User: How does a nanobody grip a surface made largely of an alanine-rich helix and its neighbouring loops, with few big side chains to hold and only scattered charges? The target is a bacterial rhodanese-like domain protein.

Target sequence: MKTIDLAALRAALASSGAAMLLEALPERYFREGHLPGAVHFPHDNVAARAAAVLPDRRARIVVYCASDTCKNSHQAAEELVRLGYEDVAVFVGGKKEWLAAGLPLETEVR

Starting nanobody: EVQLVESGGGLVQPGGSLRLSCAASGFTFSSKLMSWVRQAPGKGLEWIGEIWATGLTLYNPSLKSLVTISRDNSKNTLYLQMNSLRAEDTATYYCTALTASPYSFYDAEEYWGQGTTVTVSS

Predicted starting complex, target first:
């Protein structure tokens, strides 16, 4: 499974349309705060969720969850690869690493 | 030859305001993530905030009410407006640019200016 570090993630998010950012956590955690521009993408029922929000199999996709001990992001990313998505990476440090770097979360839902 | 040159630092009284500038050259300024970082004497680096190519600004929550980051793409210049300055805001202020590596989406390059010093003292 490909991974992306914090610096490369920030560079990617700062560029409009460069990557889709997916939070693989239950909705209550997403509403409490998520990385800027993240889309709620829990790791259950990935095939149906992917059909709804990821129409391009060649899109650049980054998945994260709570921390480096959270398995949800790896599980969602592995299923996306099985479904034929070509460019999937995990931000392993997740929300915890983002906050430890002093970066803010957003609470707006799109 | 990326260059970032900060200016506008100096001595200011507590409660005062100051605007720092960062002149950028050697890259496509309008497409890059630009940040401000400071280092107080004897302390570590403290991220102040950043502005994305889209215009989105993100701030250190502890500084959000005191600072405003903006950019002027026609002048290739990044700005930091600071208000209600306190003695603890005395620091060297650095401008940074973060760009994706030309060789890999999964790598980034970070560039730093020389810094400009702000001293808040009565």
């Amino acid at each position: 499974m490909k991974t992306i570090d914090l610096a490369a993630l920030r560079a990617a998010l700062a560029s409009s349309g460069a990557a889709m950012l997916l939070e693989a956590l239950p909705e209550r955690y997403f509403r409490e705060g998520h990385l800027p521009g993240a889309v709620h993408f829990p790791h259950d029922n990935v095939a149906a969720r992917a059909a709804a929000v990821l129409p391009d199999r060649r899109a650049r996709i980054v998945v994260y969850c709570a921390s480096d001990t959270c398995k949800n992001s790896h599980q969602a990313a592995e299923e996306l690869v099985r479904l034929g998505y070509e460019d999937v990476a995990v931000f392993v440090g997740g929300k915890k690493e983002w906050l430890a770097a002093g970066l803010p979360l957003e609470t707006e839902v799109r | 030859e990326v260059q970032l040159v900060e200016s506008g630092g100096g001595l200011v009284q507590p409660g005062g305001s100051l605007r720092l500038s960062c002149a950028a050259s050697g890259f496509t300024f309008s497409s890059k993530l630009m940040s401000w970082v400071r280092q107080a004497p004897g302390k570590g680096l403290e991220w102040i905030g950043e502005i994305w190519a889209t215009g989105l600004t993100l701030y250190n929550p502890s500084l959000k009410s005191l600072v405003t980051i903006s950019r002027d793409n026609s002048k290739n210049t990044l700005y930091l407006q600071m208000n209600s300055l306190r003695a603890e805001d005395t620091a060297t202020y650095y401008c940074t640019a973060l760009t994706a590596s030309p060789y890999s989406f999964y790598d980034a390059e970070e560039y730093w200016g020389q810094g400009t010093t702000v001293t808040v003292s009565s």

Reply: In general, small nonpolar side chains call for a close fit of shapes, while charges need either a partner or access to water. Every structure and outcome here is computed, so each is a prediction about binding and none is a measurement. Residues are numbered sequentially along each chain, without an antibody scheme. The starting nanobody is the current lead until a mutant improves on it.

User: Binder W52, in CDR2, rests against L13 and A14 of the target helix. What does W52M do?

Reply: Predicted affinity is far lower, and the mutant has no reliable placement on the target. A flexible methionine probably cannot replace the broad, rigid face that tryptophan lays on the helix. W52 stays.

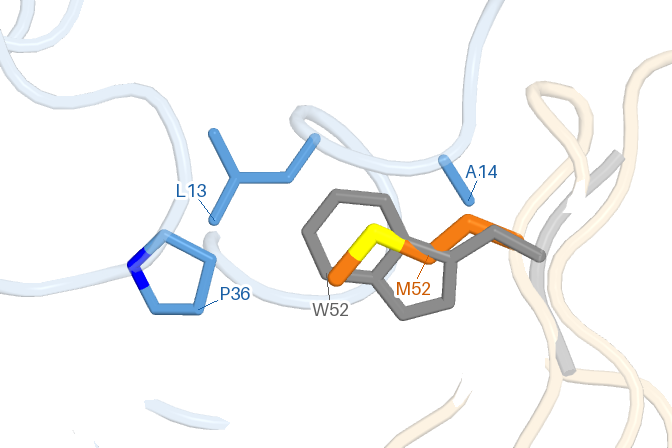
W52M beside target L13, A14 and P36, with the old side chain gray, the new one orange and target residues blue. The close-ups each come from a single predicted structure, whose polar contacts are dashed; some don't hold up in repeat predictions, and the text doesn't count them.

User: What about A108G in CDR3, where the alanine touches target A7 and A8?

Reply: It lowers predicted affinity sharply, leaving the binding mode uncertain. Glycine removes a methyl group and loosens the backbone, and either could spoil a close fit. The edit is dropped.

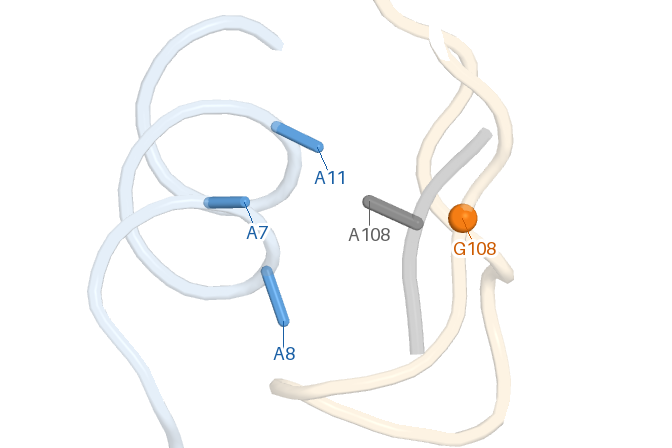
A108G, laid onto the earlier design's pose, with target A7, A8 and A11.

User: Binder Y106 in CDR3 contacts target K2, I4 and A89 and hydrogen bonds to D87. How does Y106T fare?

Reply: Predicted affinity is higher, and this mutant becomes the current lead. Threonine keeps only target K2 and I4. Its neighbour F105 leaves target A12 for V62 and D87, while binder A108 loses target A7. The smaller residue may let the loop settle differently.

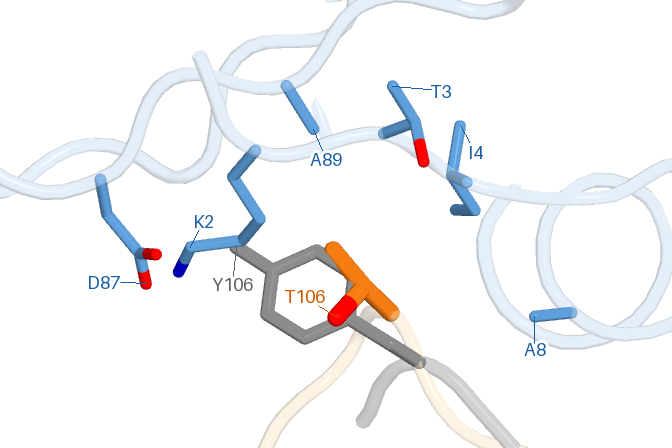
Y106T with target K2, I4, D87 and A89.

User: In CDR2, L56 lies against target P36. What happens with L56K?

Reply: Predicted affinity rises, so K56 joins the current lead. The lysine forms a salt bridge with target E106, and binder W47 and L58 pick up target P104 and P36, respectively. A long, positive side chain seems well suited to reaching this acidic loop residue.

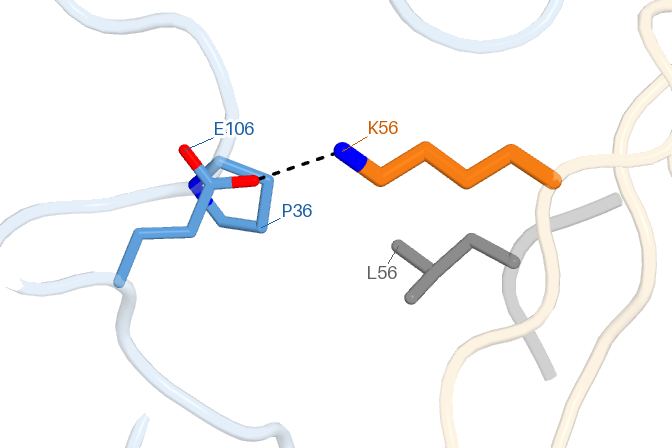
L56K with target P36 and E106.

User: Binder L98 in CDR3 sits on target A7 and R10. And L98F?

Reply: This mutant has much lower predicted affinity and is set aside. Phenylalanine keeps target A7 but loses R10, although binder W52 gains target P36 and binder A53 gains target S15. The flat ring probably fits the helix less well than leucine's branched tip.

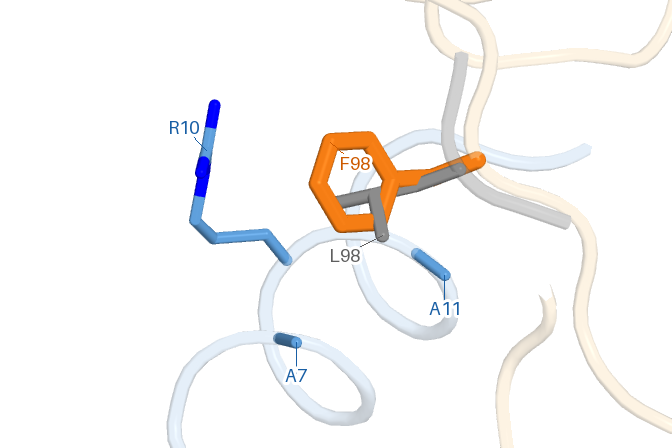
L98F with target A7, R10 and A11.

User: F105, also in CDR3, touches target I4, A19, R60, V62 and D87. What comes of F105N?

Reply: Predicted affinity is about the same, so F105 remains. Asparagine lies against target R60, makes a backbone hydrogen bond to it and also bonds to D87. Binder W52 and A108 gain target P36 and A7, respectively. Polar bonds may make up for the lost nonpolar contact.

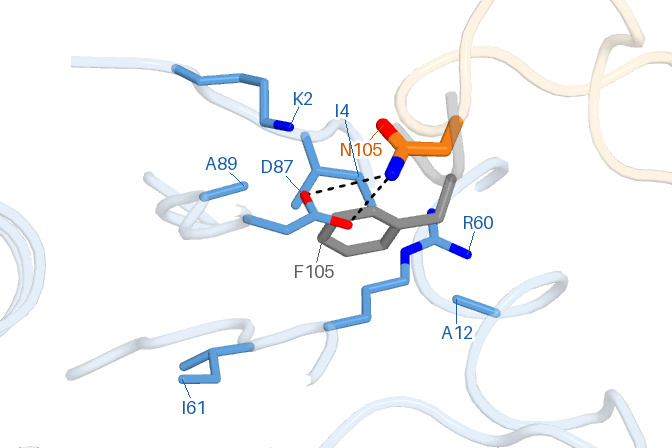
F105N with target I4, R60 and D87.

User: Suppose T99S and Y103R come together in CDR3. T99 only grazes target A11, and Y103 has no consistent target contact.

Reply: The pair gives higher predicted affinity, and both edits are carried forward. S99 still grazes target A11, and R103 finds no steady partner. Binder L98 gains target A11, while binder A53 loses its backbone hydrogen bond to target A14. These contacts do not clearly explain the gain, and neither edit can be credited alone.

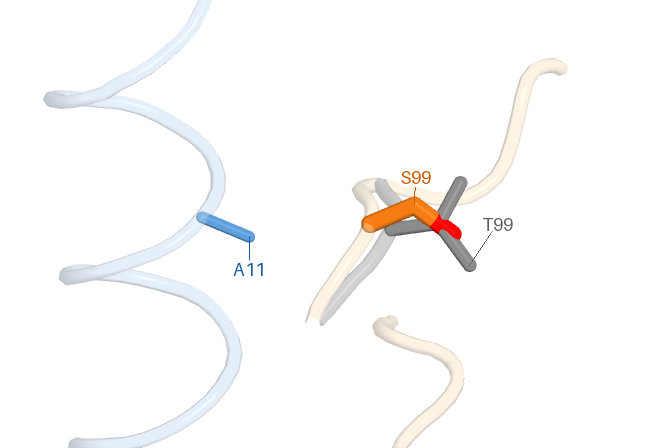
T99S with target A11.

User: What does the reversal K56L do, given the lysine's salt bridge to target E106?

Reply: Predicted affinity falls steeply, so K56 is kept. Leucine merely brushes target P36, and binder P61 loses target P104, though the backbone bond from binder A53 returns. Together with the forward edit, this suggests that the charge pair matters.

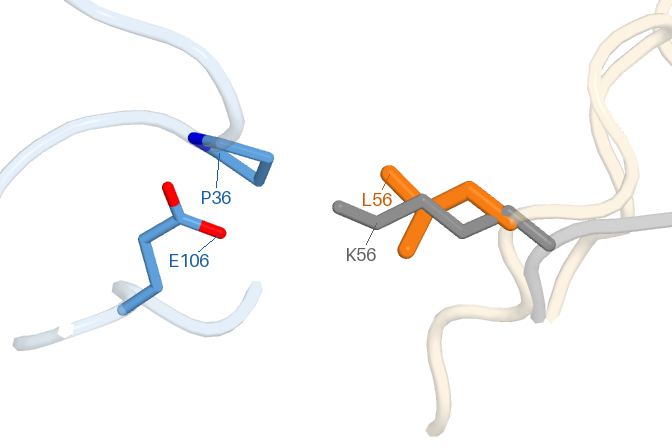
K56L with target P36 and E106.

User: Binder T106 contacts target K2 and I4. How does T106S compare?

Reply: It is lower in predicted affinity, and threonine stays. Serine holds target I4 but loses K2, while binder A53 regains its backbone bond. Threonine's extra methyl group probably supplies useful contact or steadies the loop.

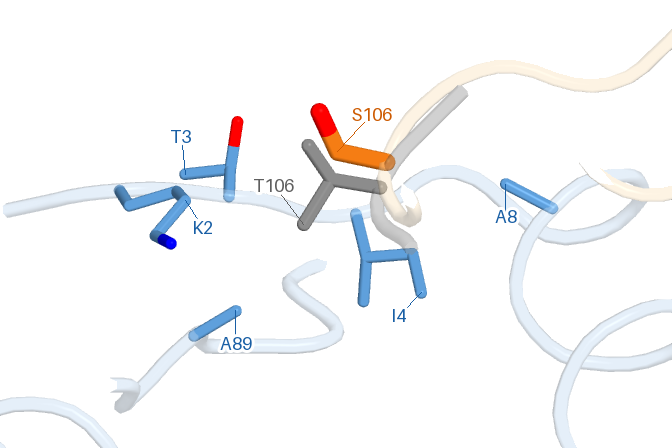
T106S with target K2, T3 and I4.

User: How about W52A with S99I? Binder W52 covers target L13 and A14, and S99 is at the edge of target A11.

Reply: Predicted affinity is far lower, and neither edit is kept. A52 reaches only target A14, and I99 has no lasting contact. Hydrogen bonds appear from binder S35 to target R10 and from binder A53 to target A14. Loss of the large ring is a plausible cause, given W52M, but this mutant cannot separate the edits.

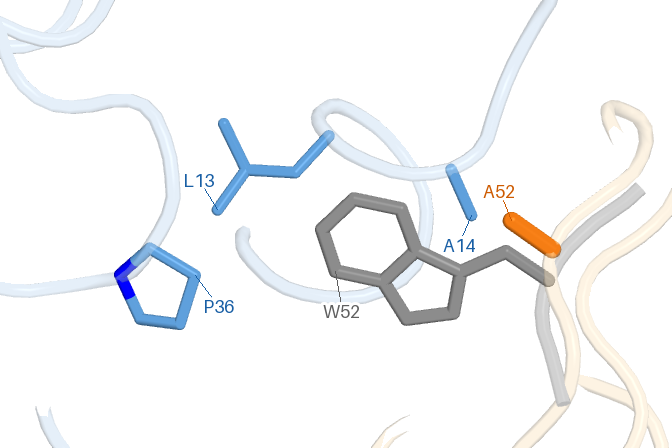
W52A with target L13, A14 and P36.

User: And T106N, replacing the threonine that lies on target K2 and I4?

Reply: That lowers predicted affinity, leaving the current lead as it is. Asparagine keeps target I4, loses K2 and hydrogen bonds to the backbone of T3 and D5. Binder A53, F105 and A108 also gain contacts. The new bonds may not repay the cost of stripping water from an amide.

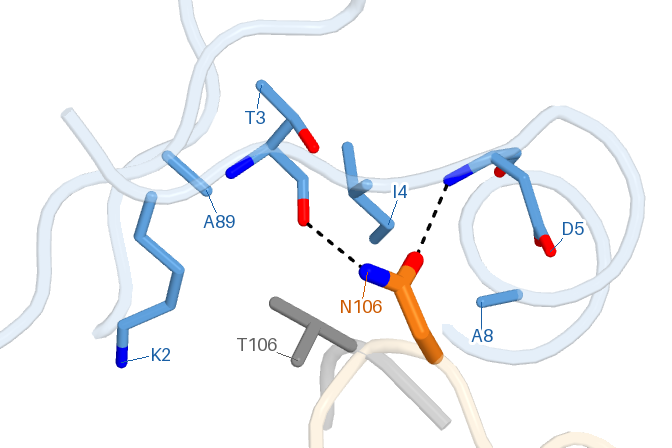
T106N with target K2, T3, I4 and D5.

User: Binder L98 now spans target A7, R10 and A11. What does L98M give?

Reply: A much lower predicted affinity, so leucine stays. The nanobody shifts, with methionine meeting target P104, and framework residues W47 and P61 lose target G102 and P104, respectively. As with phenylalanine, being nonpolar is apparently insufficient without leucine's shape.

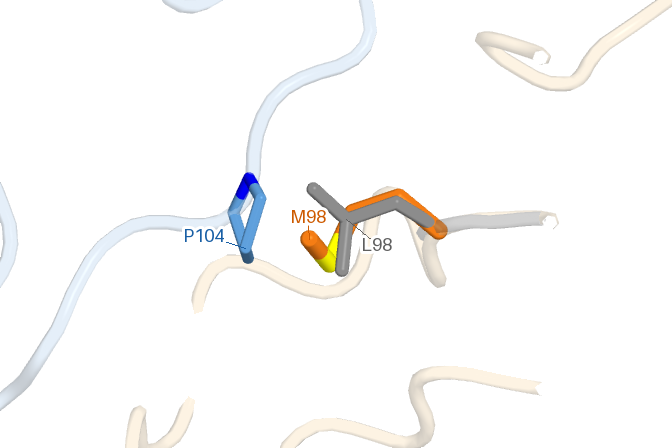
L98M with target P104, the old binder laid onto the new pose.

User: What if the tryptophan over target L13 and A14 becomes leucine, W52L?

Reply: Predicted affinity is lower, and W52 is retained. Leucine touches target A14 but misses L13. Elsewhere, binder S35 bonds to target R10 and binder N60 meets target G102. Leucine seems too small to cover this stretch of helix.

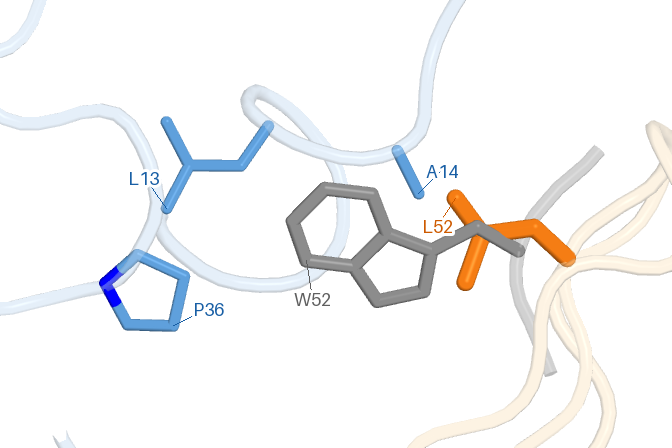
W52L with target L13, A14 and P36.

User: E50 in CDR2 forms a salt bridge with target R10. What follows from E50I?

Reply: Predicted affinity drops greatly, and no dependable complex emerges. Isoleucine cannot pair with the arginine, which would probably be left partly buried without a countercharge. The current lead keeps E50.

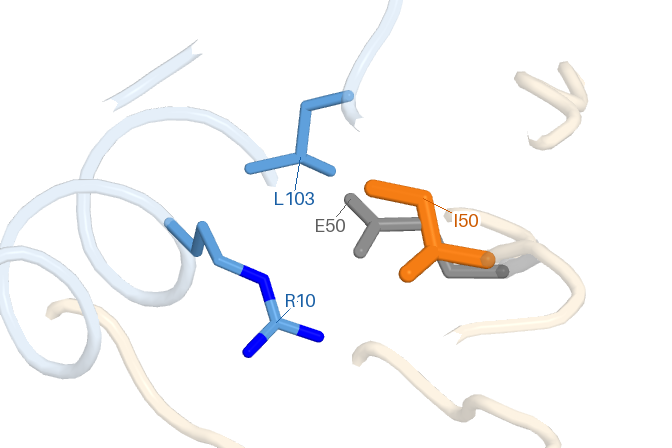
E50I, laid onto the earlier design's pose, with target R10 and L103.

User: Binder A53 in CDR2 makes only glancing contact with target A14. How does A53V do?

Reply: Its predicted affinity is higher, making it the current lead. V53 restores the backbone-to-backbone hydrogen bond with target A14, and binder N60 and A108 gain target G102 and A7, respectively. Valine branches close to the backbone and may hold it in a favorable shape. The bond alone is no guarantee, since several discarded mutants also have it.

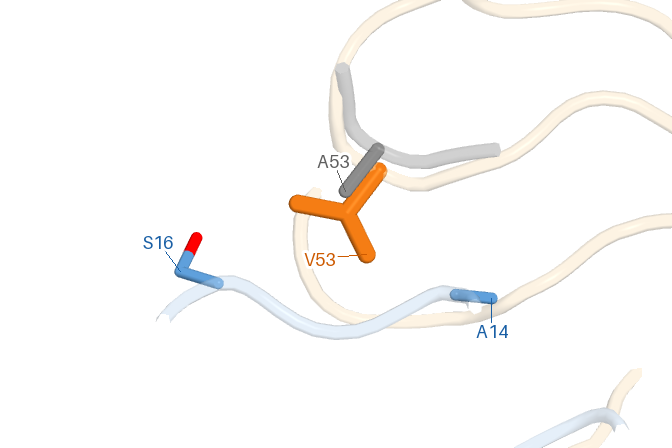
A53V with target A14 and S16.

User: In CDR1, L33 rests on target R10 and A14. What is the effect of L33T?

Reply: Predicted affinity is far lower, so L33 stays. The nanobody adopts a different pose, in which threonine hydrogen bonds to target D68. A shorter, polar side chain probably cannot maintain leucine's fit against the helix.

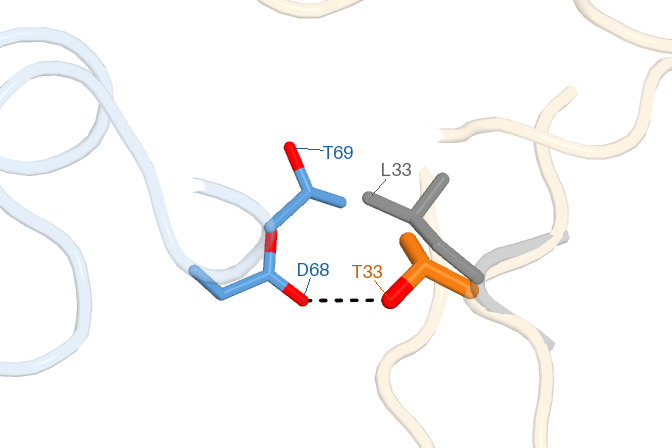
L33T with target D68 and T69, the old binder laid onto the new pose.

User: Consider S99Q with F105M. Binder S99 skims target A11, while F105 contacts target I4, R60, V62 and D87.

Reply: There is little change in predicted affinity, and neither edit is adopted. Q99 still skims target A11. Methionine loses target I4, keeps the others and adds I61, V88 and A89. Binder A100 meets target A11, binder P102 makes a backbone hydrogen bond to target R60, and binder A108 loses target A7. Gains and losses may cancel, though the separate effects of the edits are unknown.

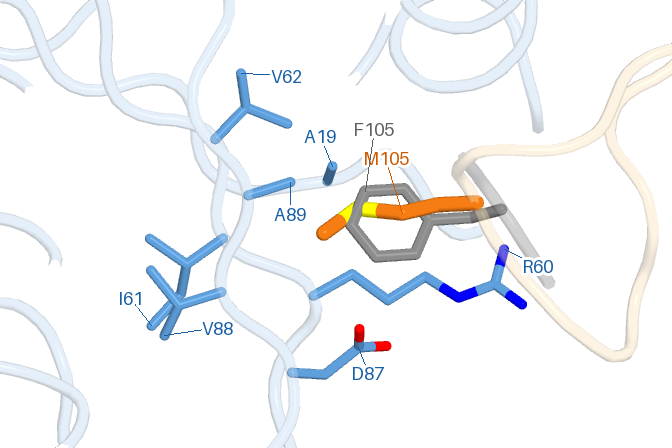
F105M with target R60, I61, V62, D87, V88 and A89.

User: Binder A100 in CDR3 scarcely reaches target A11. What about A100I?

Reply: Predicted affinity is essentially unchanged, so A100 remains. Isoleucine settles against target A11 and A12, but this added contact apparently contributes little.

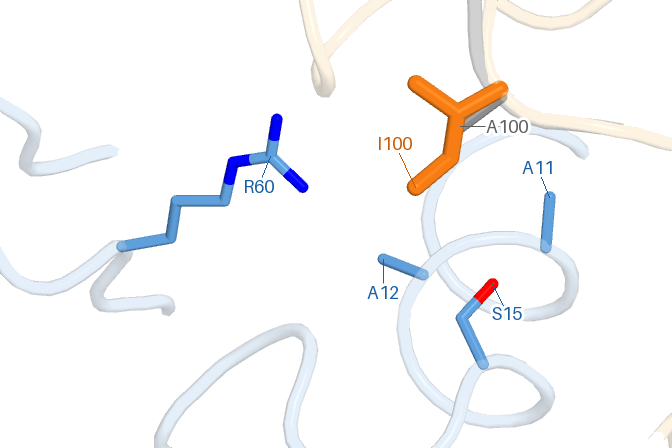
A100I with target A11, A12, S15 and R60.

User: Which design comes out best overall?

Reply: The one carrying A53V, L56K, T99S, Y103R and Y106T. Its predicted affinity is far higher than that of the starting nanobody, and its interface is modelled with confidence.

Final sequence: EVQLVESGGGLVQPGGSLRLSCAASGFTFSSKLMSWVRQAPGKGLEWIGEIWVTGKTLYNPSLKSLVTISRDNSKNTLYLQMNSLRAEDTATYYCTALSASPRSFTDAEEYWGQGTTVTVSS

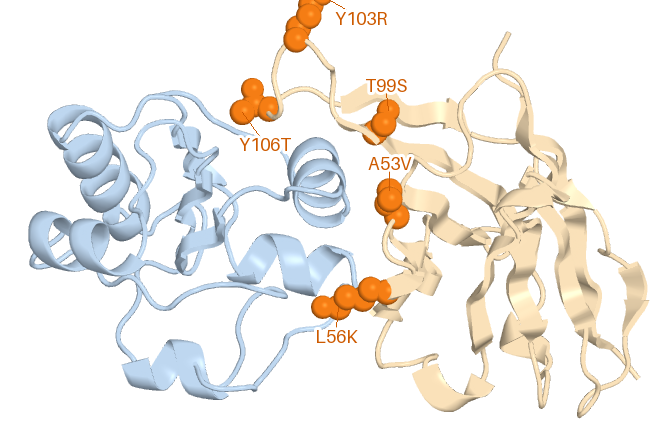
The whole final complex, with the target pale blue, the binder pale orange and side chains that differ from the start as orange spheres.

User: What does this target want from a binder?

Reply: The predictions favor closely fitted nonpolar side chains along the target helix from A7 to A14: leucines at binder positions 33 and 98, tryptophan at 52 and alanine at 108, with valine at 53 where the backbones hydrogen bond. They also favor two charge pairs, binder E50 with target R10 and binder K56 with target E106. Binder W47, L58, N60 and P61 cover the target loop from G102 to P104, though no edit tests them.

At binder position 106, threonine does better than tyrosine, serine or asparagine. Positions 100 and 105 appear more tolerant, accepting isoleucine and asparagine, respectively, with little predicted change.

The predictions argue against removing either salt bridge, shrinking binder W52 or A108, or replacing the leucines at 33 and 98, where at 98 even other nonpolar residues fare poorly. Extra contacts alone do not reliably raise predicted affinity; matching shape and charge appears to matter more.